# Redesigning a nanobody against Pantoea TolA

The target is the Pantoea cell envelope biogenesis protein TolA, possibly one domain of it: MLRCTGMMAATMLLLAGCSHHPEASEAQCASGMPQAQCQDVKRYIREVNASVMRNFHNAKNYVGQRCLVTAQRRPDGRYNVMRTEGNESLCLKAWQSVSSARDMPLPPPRAPQQLVFAFAPVR

The starting nanobody, numbered sequentially rather than by an antibody scheme: EVQLVESGGGLVQPGGSLRLSCAASGSIVSSNPTAWYRQAPGKGRELVAGISTEGITMYADSVKGRFTISRDNAKNTLYLQMNSLRPEDTAVYYCAFLIEDPSLGRATLYWGQGTLVTVSS

Computed backbone of the complex, before any changes:
Amino acid sequence: MLRCTGMMAATMLLLAGCSHHPEASEAQCASGMPQAQCQDVKRYIREVNASVMRNFHNAKNYVGQRCLVTAQRRPDGRYNVMRTEGNESLCLKAWQSVSSARDMPLPPPRAPQQLVFAFAPVR
Amino acid sequence: EVQLVESGGGLVQPGGSLRLSCAASGSIVSSNPTAWYRQAPGKGRELVAGISTEGITMYADSVKGRFTISRDNAKNTLYLQMNSLRPEDTAVYYCAFLIEDPSLGRATLYWGQGTLVTVSS
């Protein structure tokens, strides 16, 4: 039963090489939030991430590199990038991928206004 | 070969304005994301403003509302209009273009040599 890190230690490390999702948002529906709203927010975040990743072409050019993209939701549901941190080539590509992503899902009422997209392409 | 030449830097008082230009050789400007970066003394290089292939702009929070990125594809030139300059805007400013090479599985940022902006009384 091999996991990305092989130990429960995957619990603590960033594990950027194994998965790609908004880290804190999925784990932290507010404690007073109804379960149905929490599920809507988690689904929304997964769908946003999927749309961004479909727009991230040529990932093989960036294997072994990492970038975090912080983005603010626009009124039309697309995202404006506010900052990037990481490898400069990947970060400019990631910024374009987030900014140009289309067909975004509609945000549910308690969706976060900011998301962090983690780009860490592997093979 | 791609060459990038920045110009327009200089010494300016706080509150002043400068316009940076980045002239590119070749024909690659409109097909790739392009950006302005800066590096202040003792700090790492940071992305200041970018423009996507669709023309969507991005700004660092510290410059939003004061700086405007634009480009003229016919002249292969990227611009940064800097207004309401502050001492913390002092830095070497670089333009950059991203080129992907699918045959090598690599991507390269091409950088200019930089233009110094000093904001000081």
């Amino acid at each position: 039963m091999l996991r990305c890190t092989g130990m429960m230690a995957a619990t603590m490390l960033l594990l950027a090489g194994c998965s790609h999702h908004p880290e804190a948002s999925e784990a932290q529906c507010a404690s007073g939030m109804p379960q149905a709203q929490c599920q809507d927010v988690k689904r929304y975040i997964r769908e946003v991430n999927a749309s961004v990743m479909r727009n991230f072409h040529n990932a093989k050019n960036y294997v072994g590199q990492r970038c975090l993209v912080t983005a603010q939701r626009r009124p039309d549901g697309r995202y404006n990038v506010m900052r990037t941190e990481g490898n400069e080539s990947l970060c400019l590509k990631a910024w374009q991928s987030v900014s140009s992503a289309r067909d975004m899902p509609l945000p549910p009422p308690r969706a976060p206004q900011q998301l962090v997209f983690a780009f860490a392409p592997v093979r | 070969e791609v060459q990038l030449v920045e110009s327009g830097g200089g010494l300016v008082q706080p509150g002043g304005s400068l316009r940076l230009s980045c002239a590119a050789s070749g024909s690659i400007v409109s097909s790739n994301p392009t950006a302005w970066y800066r590096q202040a003394p003792g700090k790492g290089r940071e992305l200041v403003a970018g423009i996507s292939t669709e023309g969507i702009t991005m700004y660092a929070d510290s410059v939003k509302g004061r700086f405007t990125i634009s480009r003229d594809n016919a002249k292969n030139t990227l611009y940064l209009q800097m207004n309401s300059l502050r001492p913390e805007d002092t830095a070497v400013y670089y333009c950059a273009f991203l080129i992907e090479d699918p045959s090598l599985g690599r991507a390269t940022l091409y950088w200019g040599q930089g233009t110094l902006v000093t904001v000081s009384s």

Every structure and outcome here is a computed prediction, not a measurement.

## Design 1

Is Glu100→Thr predicted to weaken or strengthen binding? Weaken, greatly. In the binder's CDR3 loop, Glu100 forms a salt bridge with target Lys93 and hydrogen bonds with target Asn58 and Tyr62. Threonine, shorter and uncharged, probably cannot span these partners, and no reliable complex emerges. The starting nanobody remains the working design.

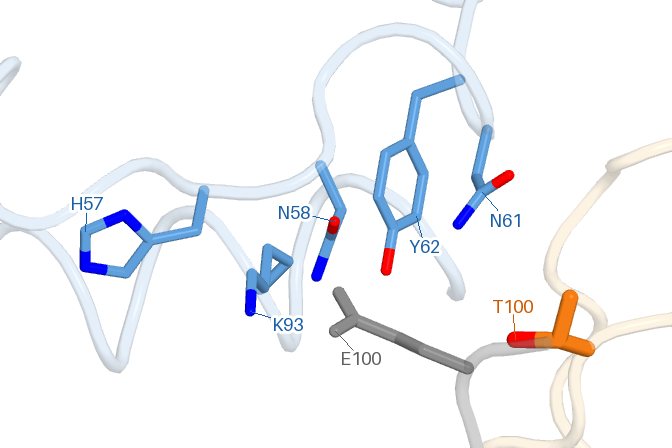
Glu100→Thr, old side chain gray and new orange, with target Asn58, Tyr62 and Lys93 in blue. Only one of the repeated predictions is pictured each time, with dashes for its possible hydrogen bonds; a bond that most other predictions lack is treated as absent in the text.

## Design 2

Which word fits predicted binding with Glu54→Leu and Leu109→Tyr: stronger or weaker? Much weaker, so both are dropped. Leucine cannot make the hydrogen bond from CDR2's Glu54 to target Ser100, and tyrosine may crowd the spot where CDR3's Leu109 rests against target Glu88 and Ser89. With two replacements and no dependable structure, neither takes the blame alone.

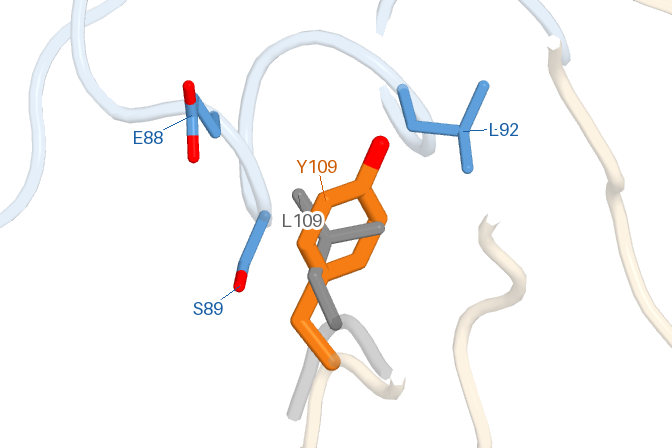
Leu109→Tyr beside target Glu88, Ser89 and Leu92.

## Design 3

Would Pro33→Asp help or hurt the modelled interaction? Neither, really. In CDR1, proline lies against target Leu92, Trp95 and Gln96. Aspartate instead makes a salt bridge to target Lys93 and a hydrogen bond to Gln96, while binder Arg106 loses its backbone bond to target Asn61. The polar gains seem only to offset the losses, and proline stays.

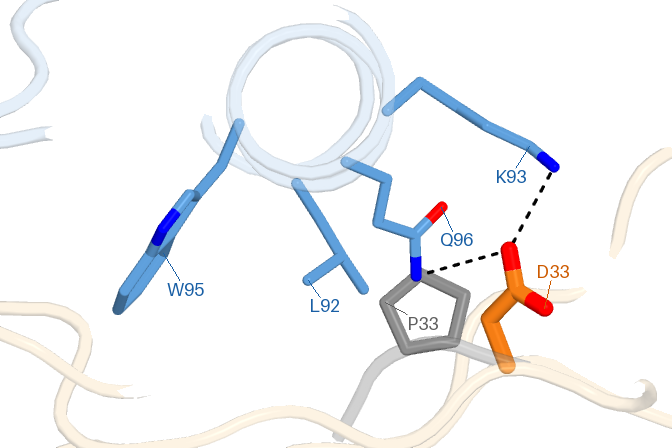
Pro33→Asp among target Leu92, Lys93, Trp95 and Gln96.

## Design 4

Is Ala107→Gly expected to gain or lose affinity? Likely neither. Removing this CDR3 methyl group gives up packing against target Tyr62, suggesting that this contact contributes little. Elsewhere, binder Lys64 gains a hydrogen bond to target Asn80 but approaches the similarly charged Arg74. The working design keeps alanine.

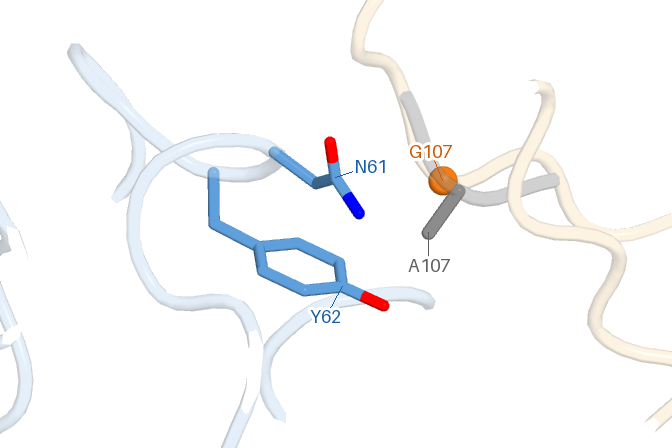
Ala107→Gly near target Asn61 and Tyr62.

## Design 5

Does Gly105→Pro enhance predicted affinity over the working design? Yes, and it is carried forward. Either residue only grazes target Lys60 and Asn61, and a backbone hydrogen bond to Asn61 merely moves from binder Arg106 to Leu104. The contacts explain little, but proline restricts the backbone and may hold CDR3 closer to its bound shape.

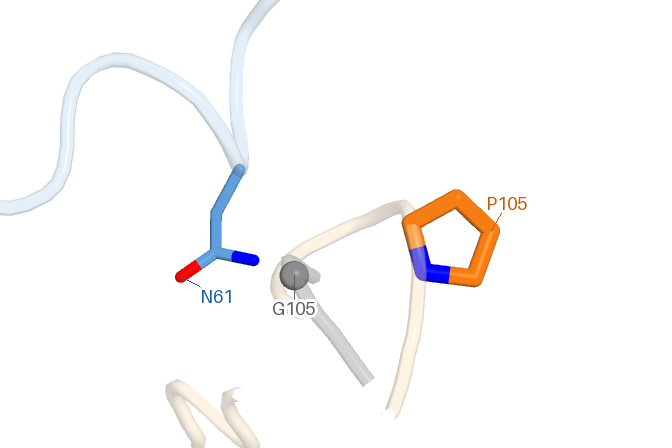
Gly105→Pro near target Asn61.

## Design 6

Do Thr53→Ser, Asp101→Glu and Leu109→Asn weaken or strengthen predicted binding? They weaken it, and none is kept. In CDR2, Ser53 adds a hydrogen bond to target Gln96, while CDR3's Glu101 finds no lasting partner. Asn109 bonds to target Ser89 but gives up leucine's packing against Glu88. Binder Ala35 also leaves target Leu92, and Leu104 loses its bond to target Asn61. The new hydrogen bonds apparently cannot repay these losses.

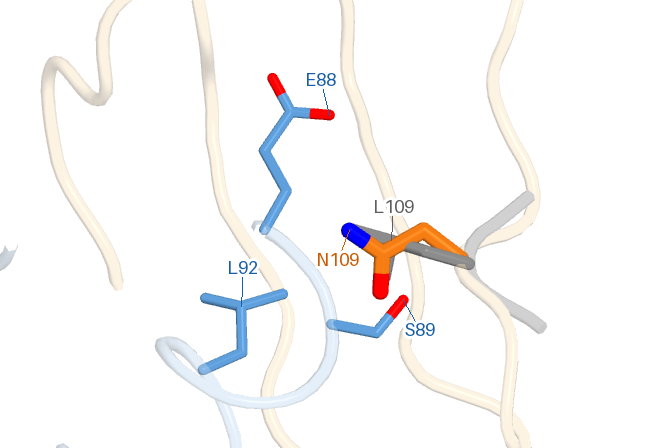
Leu109→Asn with target Glu88, Ser89 and Leu92.

## Design 7

With Tyr59→Ser and Ala107→Asp, is predicted binding stronger or weaker? Far weaker, so both are discarded. CDR2 position 59 hardly meets the target either way. Asp107 gains hydrogen bonds to target Asn61 and Tyr62, but binder Glu100 loses target Asn58, and framework Arg45 loses its salt bridge to target Glu88. A second carboxylate near Glu100's partners may shift the whole fit.

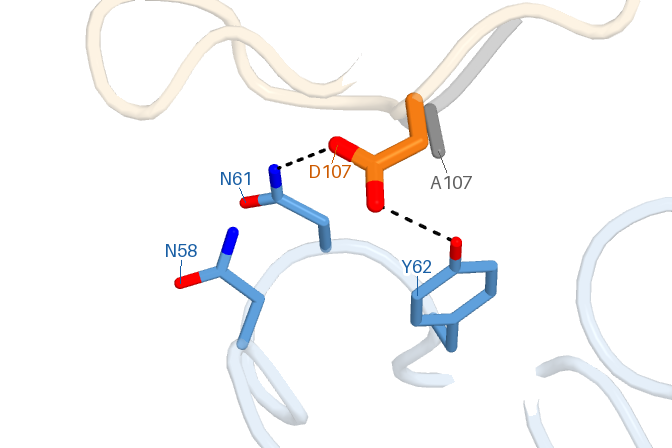
Ala107→Asp beside target Asn58, Asn61 and Tyr62.

## Design 8

Would Pro33→Ile with Tyr59→Trp help or hurt the predicted interaction? Help, and both enter the working design. Binder Pro33 by now packs only against target Gln96, whereas isoleucine reaches Leu92, Lys93 and Gln96. Its branched hydrocarbon plausibly suits the nonpolar parts of these helical side chains. Trp59, like tyrosine, just brushes target Trp95, so the contacts point to position 33 without isolating it.

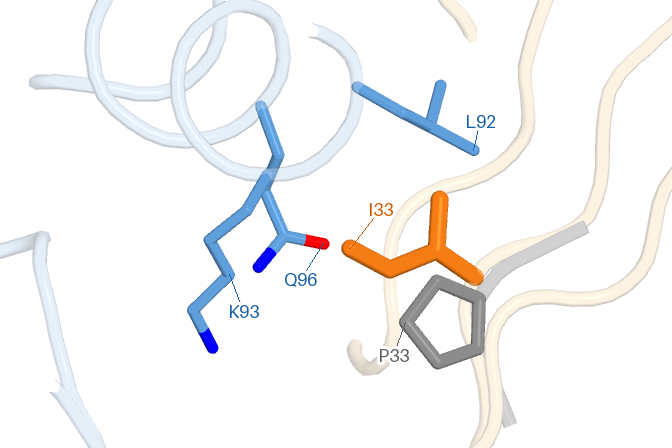
Pro33→Ile with target Leu92, Lys93 and Gln96.

## Design 9

Should we expect Ser31→Leu with Ser52→Asp to gain or lose affinity? Neither; predicted affinity holds, and the pair is set aside. CDR1 position 31 has no consistent contact before or after. In CDR2, Asp52 adds a hydrogen bond to target Gln96, but binder Thr53 loses its own bond there and Ile33 slips off target Lys93, apparently an even trade.

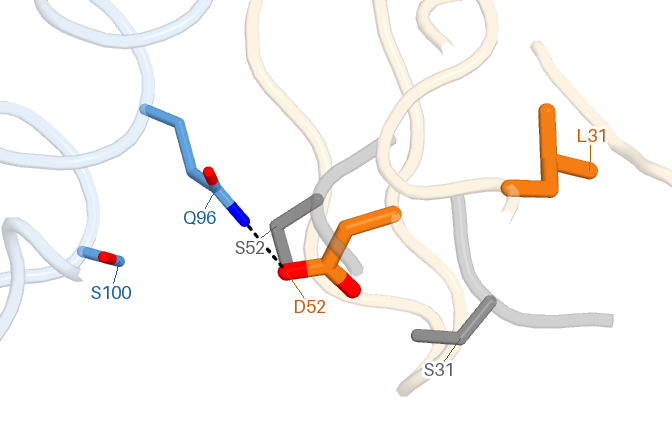
Ser52→Asp and Ser31→Leu with target Gln96 and Ser100.

## Design 10

Do Ile33→Asp, Ala35→Lys and Glu100→Ser enhance predicted affinity? No, it falls sharply, with no trustworthy placement, and all are dropped. Two charges replace the CDR1 residues covering target Leu92, and serine cannot reproduce Glu100's salt bridge to target Lys93. Since Asp33 is tolerated in design 3, suspicion leans toward the other two replacements.

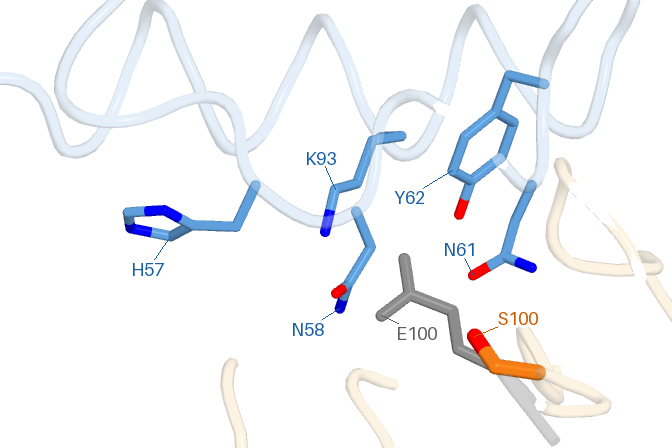
Glu100→Ser, overlaid on the earlier design's pose, with target Asn58, Tyr62 and Lys93.

## Design 11

Does Ser52→Asp alone weaken or strengthen computed binding? Neither; it is steady, and serine stays. Aspartate exchanges packing against target Gln96 for a hydrogen bond, and binder Thr53 again loses its backbone bond to that residue. One bond seems simply to replace another.

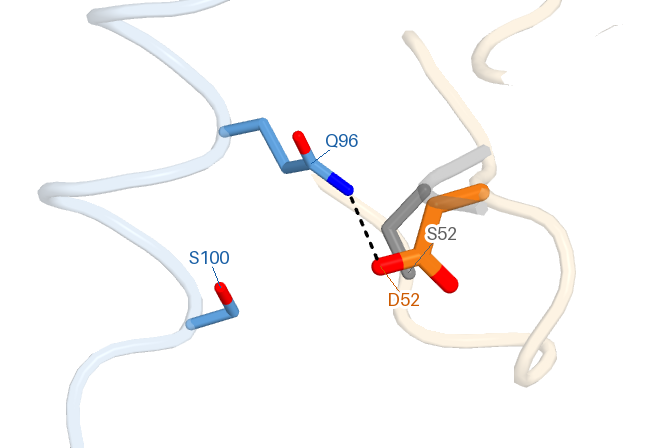
Ser52→Asp beside target Gln96 and Ser100.

## Design 12

Is predicted binding stronger or weaker with Ser52→Asp, Met58→Asn and Trp59→Tyr? Stronger, and all three CDR2 replacements join the working design. Binder Asn58 retains methionine's packing against target Trp95 and Ser99, and adds hydrogen bonds to Gln96 and Ser100. Asp52 now bonds to target Ser100 too, while the restored Tyr59 remains marginal.

Elsewhere, binder Ile51 takes over Thr53's backbone bond to target Gln96, and binder Asp61 engages target Asn80. An amide can both donate and accept hydrogen bonds, so asparagine may complete a network that Asp52 alone cannot, though its effect is not isolated.

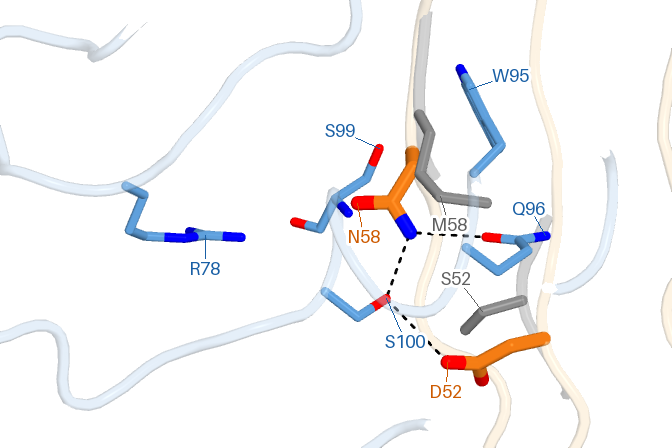
Met58→Asn and Ser52→Asp with target Trp95, Gln96, Ser99 and Ser100.

## Design 13

Would Leu98→His and Glu100→Trp help or hurt the modelled interaction? Hurt, badly, and neither is retained. CDR3's Leu98 nestles against target Tyr62, Ser89 and Leu92, where a polar ring may fit poorly. Tryptophan adds bulk and removes the charge that pairs with target Lys93. No convincing complex is available to separate these explanations.

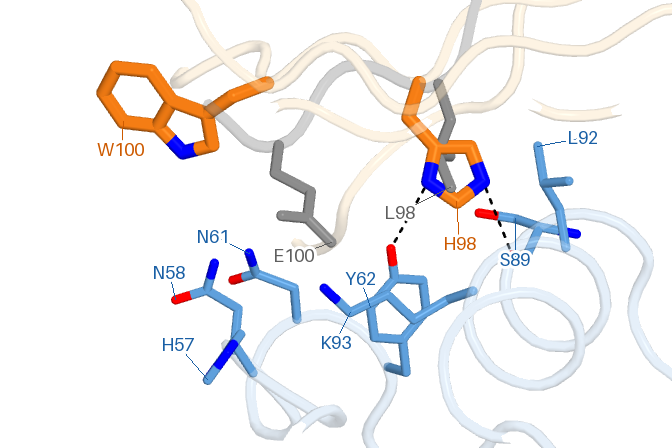
Leu98→His and Glu100→Trp with target Asn58, Tyr62, Ser89, Leu92 and Lys93.

## Design 14

Is a design with Asp52→Thr and Pro105→Thr expected to gain or lose affinity? Likely to lose it, so the working design stands. Thr52 still touches target Gln96 but lacks the bond to Ser100, and binder Ile51 loses its backbone bond to Gln96. Thr105 gains packing against target Lys60, yet may loosen CDR3, where Leu98 leaves target Tyr62. Either replacement could be responsible.

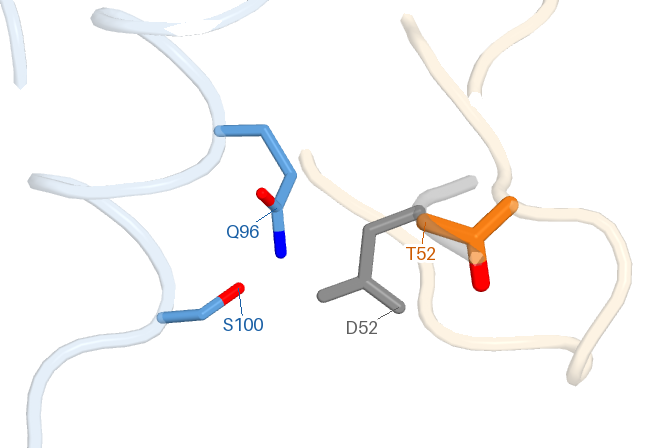
Asp52→Thr near target Gln96 and Ser100.

## Design 15

Do Asp52→Leu and Ala107→Asn enhance predicted affinity? No, they diminish it and are dropped. Asn107 stays against target Tyr62 and adds hydrogen bonds to Gln65 and Ser89. Leucine, however, cannot bond to target Ser100, and binder Ile51's backbone bond disappears again. These losses, shared with design 14, suggest that Asp52 matters once binder Asn58 is present.

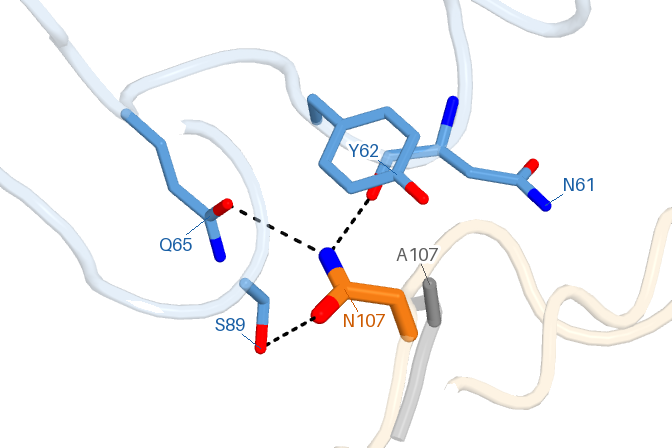
Ala107→Asn among target Asn61, Tyr62, Gln65 and Ser89.

## Design 16

Do Gly50→Asn, Leu104→Ser and Arg106→Gln weaken or strengthen predicted binding? Neither, and they are not adopted. In CDR3, Ser104 keeps the backbone bond to target Asn61, which needs no particular side chain, and Gln106 still engages target Val63 and Gln65. In CDR2, Asn50 gains packing against target Trp95, perhaps offset as binder Ile51 and Asp52 lose contacts with target Gln96.

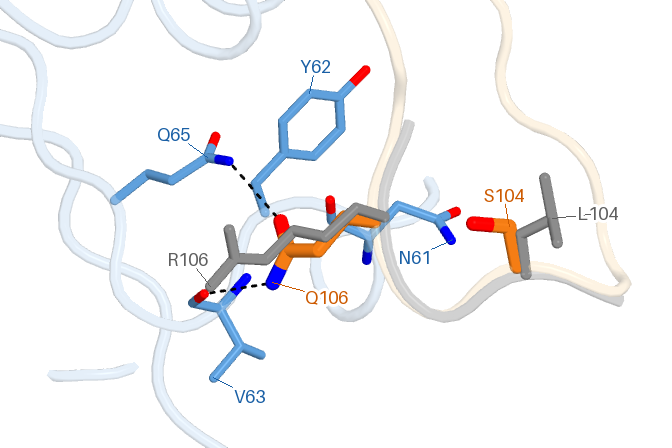
Arg106→Gln and Leu104→Ser with target Asn61, Tyr62, Val63 and Gln65.

## What this target wants

Design 12 is the best overall, with predicted binding far better than the start. It carries Pro33→Ile, Ser52→Asp, Met58→Asn and Gly105→Pro.

Its sequence is: EVQLVESGGGLVQPGGSLRLSCAASGSIVSSNITAWYRQAPGKGRELVAGIDTEGITNYADSVKGRFTISRDNAKNTLYLQMNSLRPEDTAVYYCAFLIEDPSLPRATLYWGQGTLVTVSS

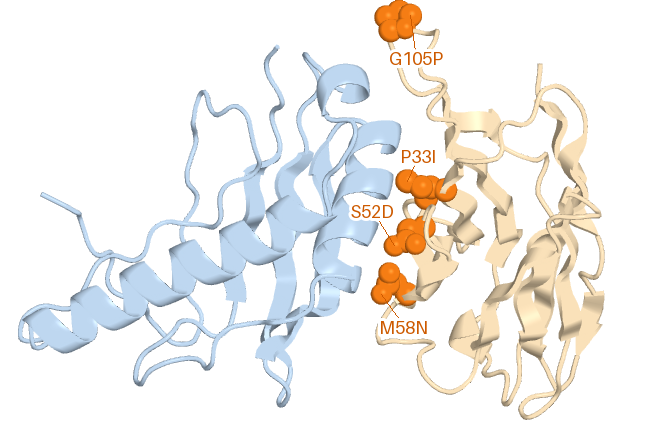
The final complex, target pale blue and binder pale orange, with side chains that differ from the start as orange spheres.

The predictions favor glutamate at binder position 100, linking target Asn58, Tyr62 and Lys93. Every design that replaces it fares far worse. They also favor nonpolar cover along the target helix from Glu88 to Gln96, supplied by binder Ile33, Ala35, Leu98 and Leu109, with Arg45 pairing with target Glu88.

Around target Gln96 and Ser100, the preference is for short polar side chains, binder Asp52 and Asn58 together. Proline is favored at binder position 105, probably for loop shape, while positions 31, 50, 104 and 106 tolerate the replacements tried.

The predictions discourage removing Asp52 from its network, or introducing charge at binder positions 35 and 107 or polar or bulky residues at 98 and 109, although these warnings all come from combined replacements. An added hydrogen bond seems to bring little when it costs existing packing or displaces another bond.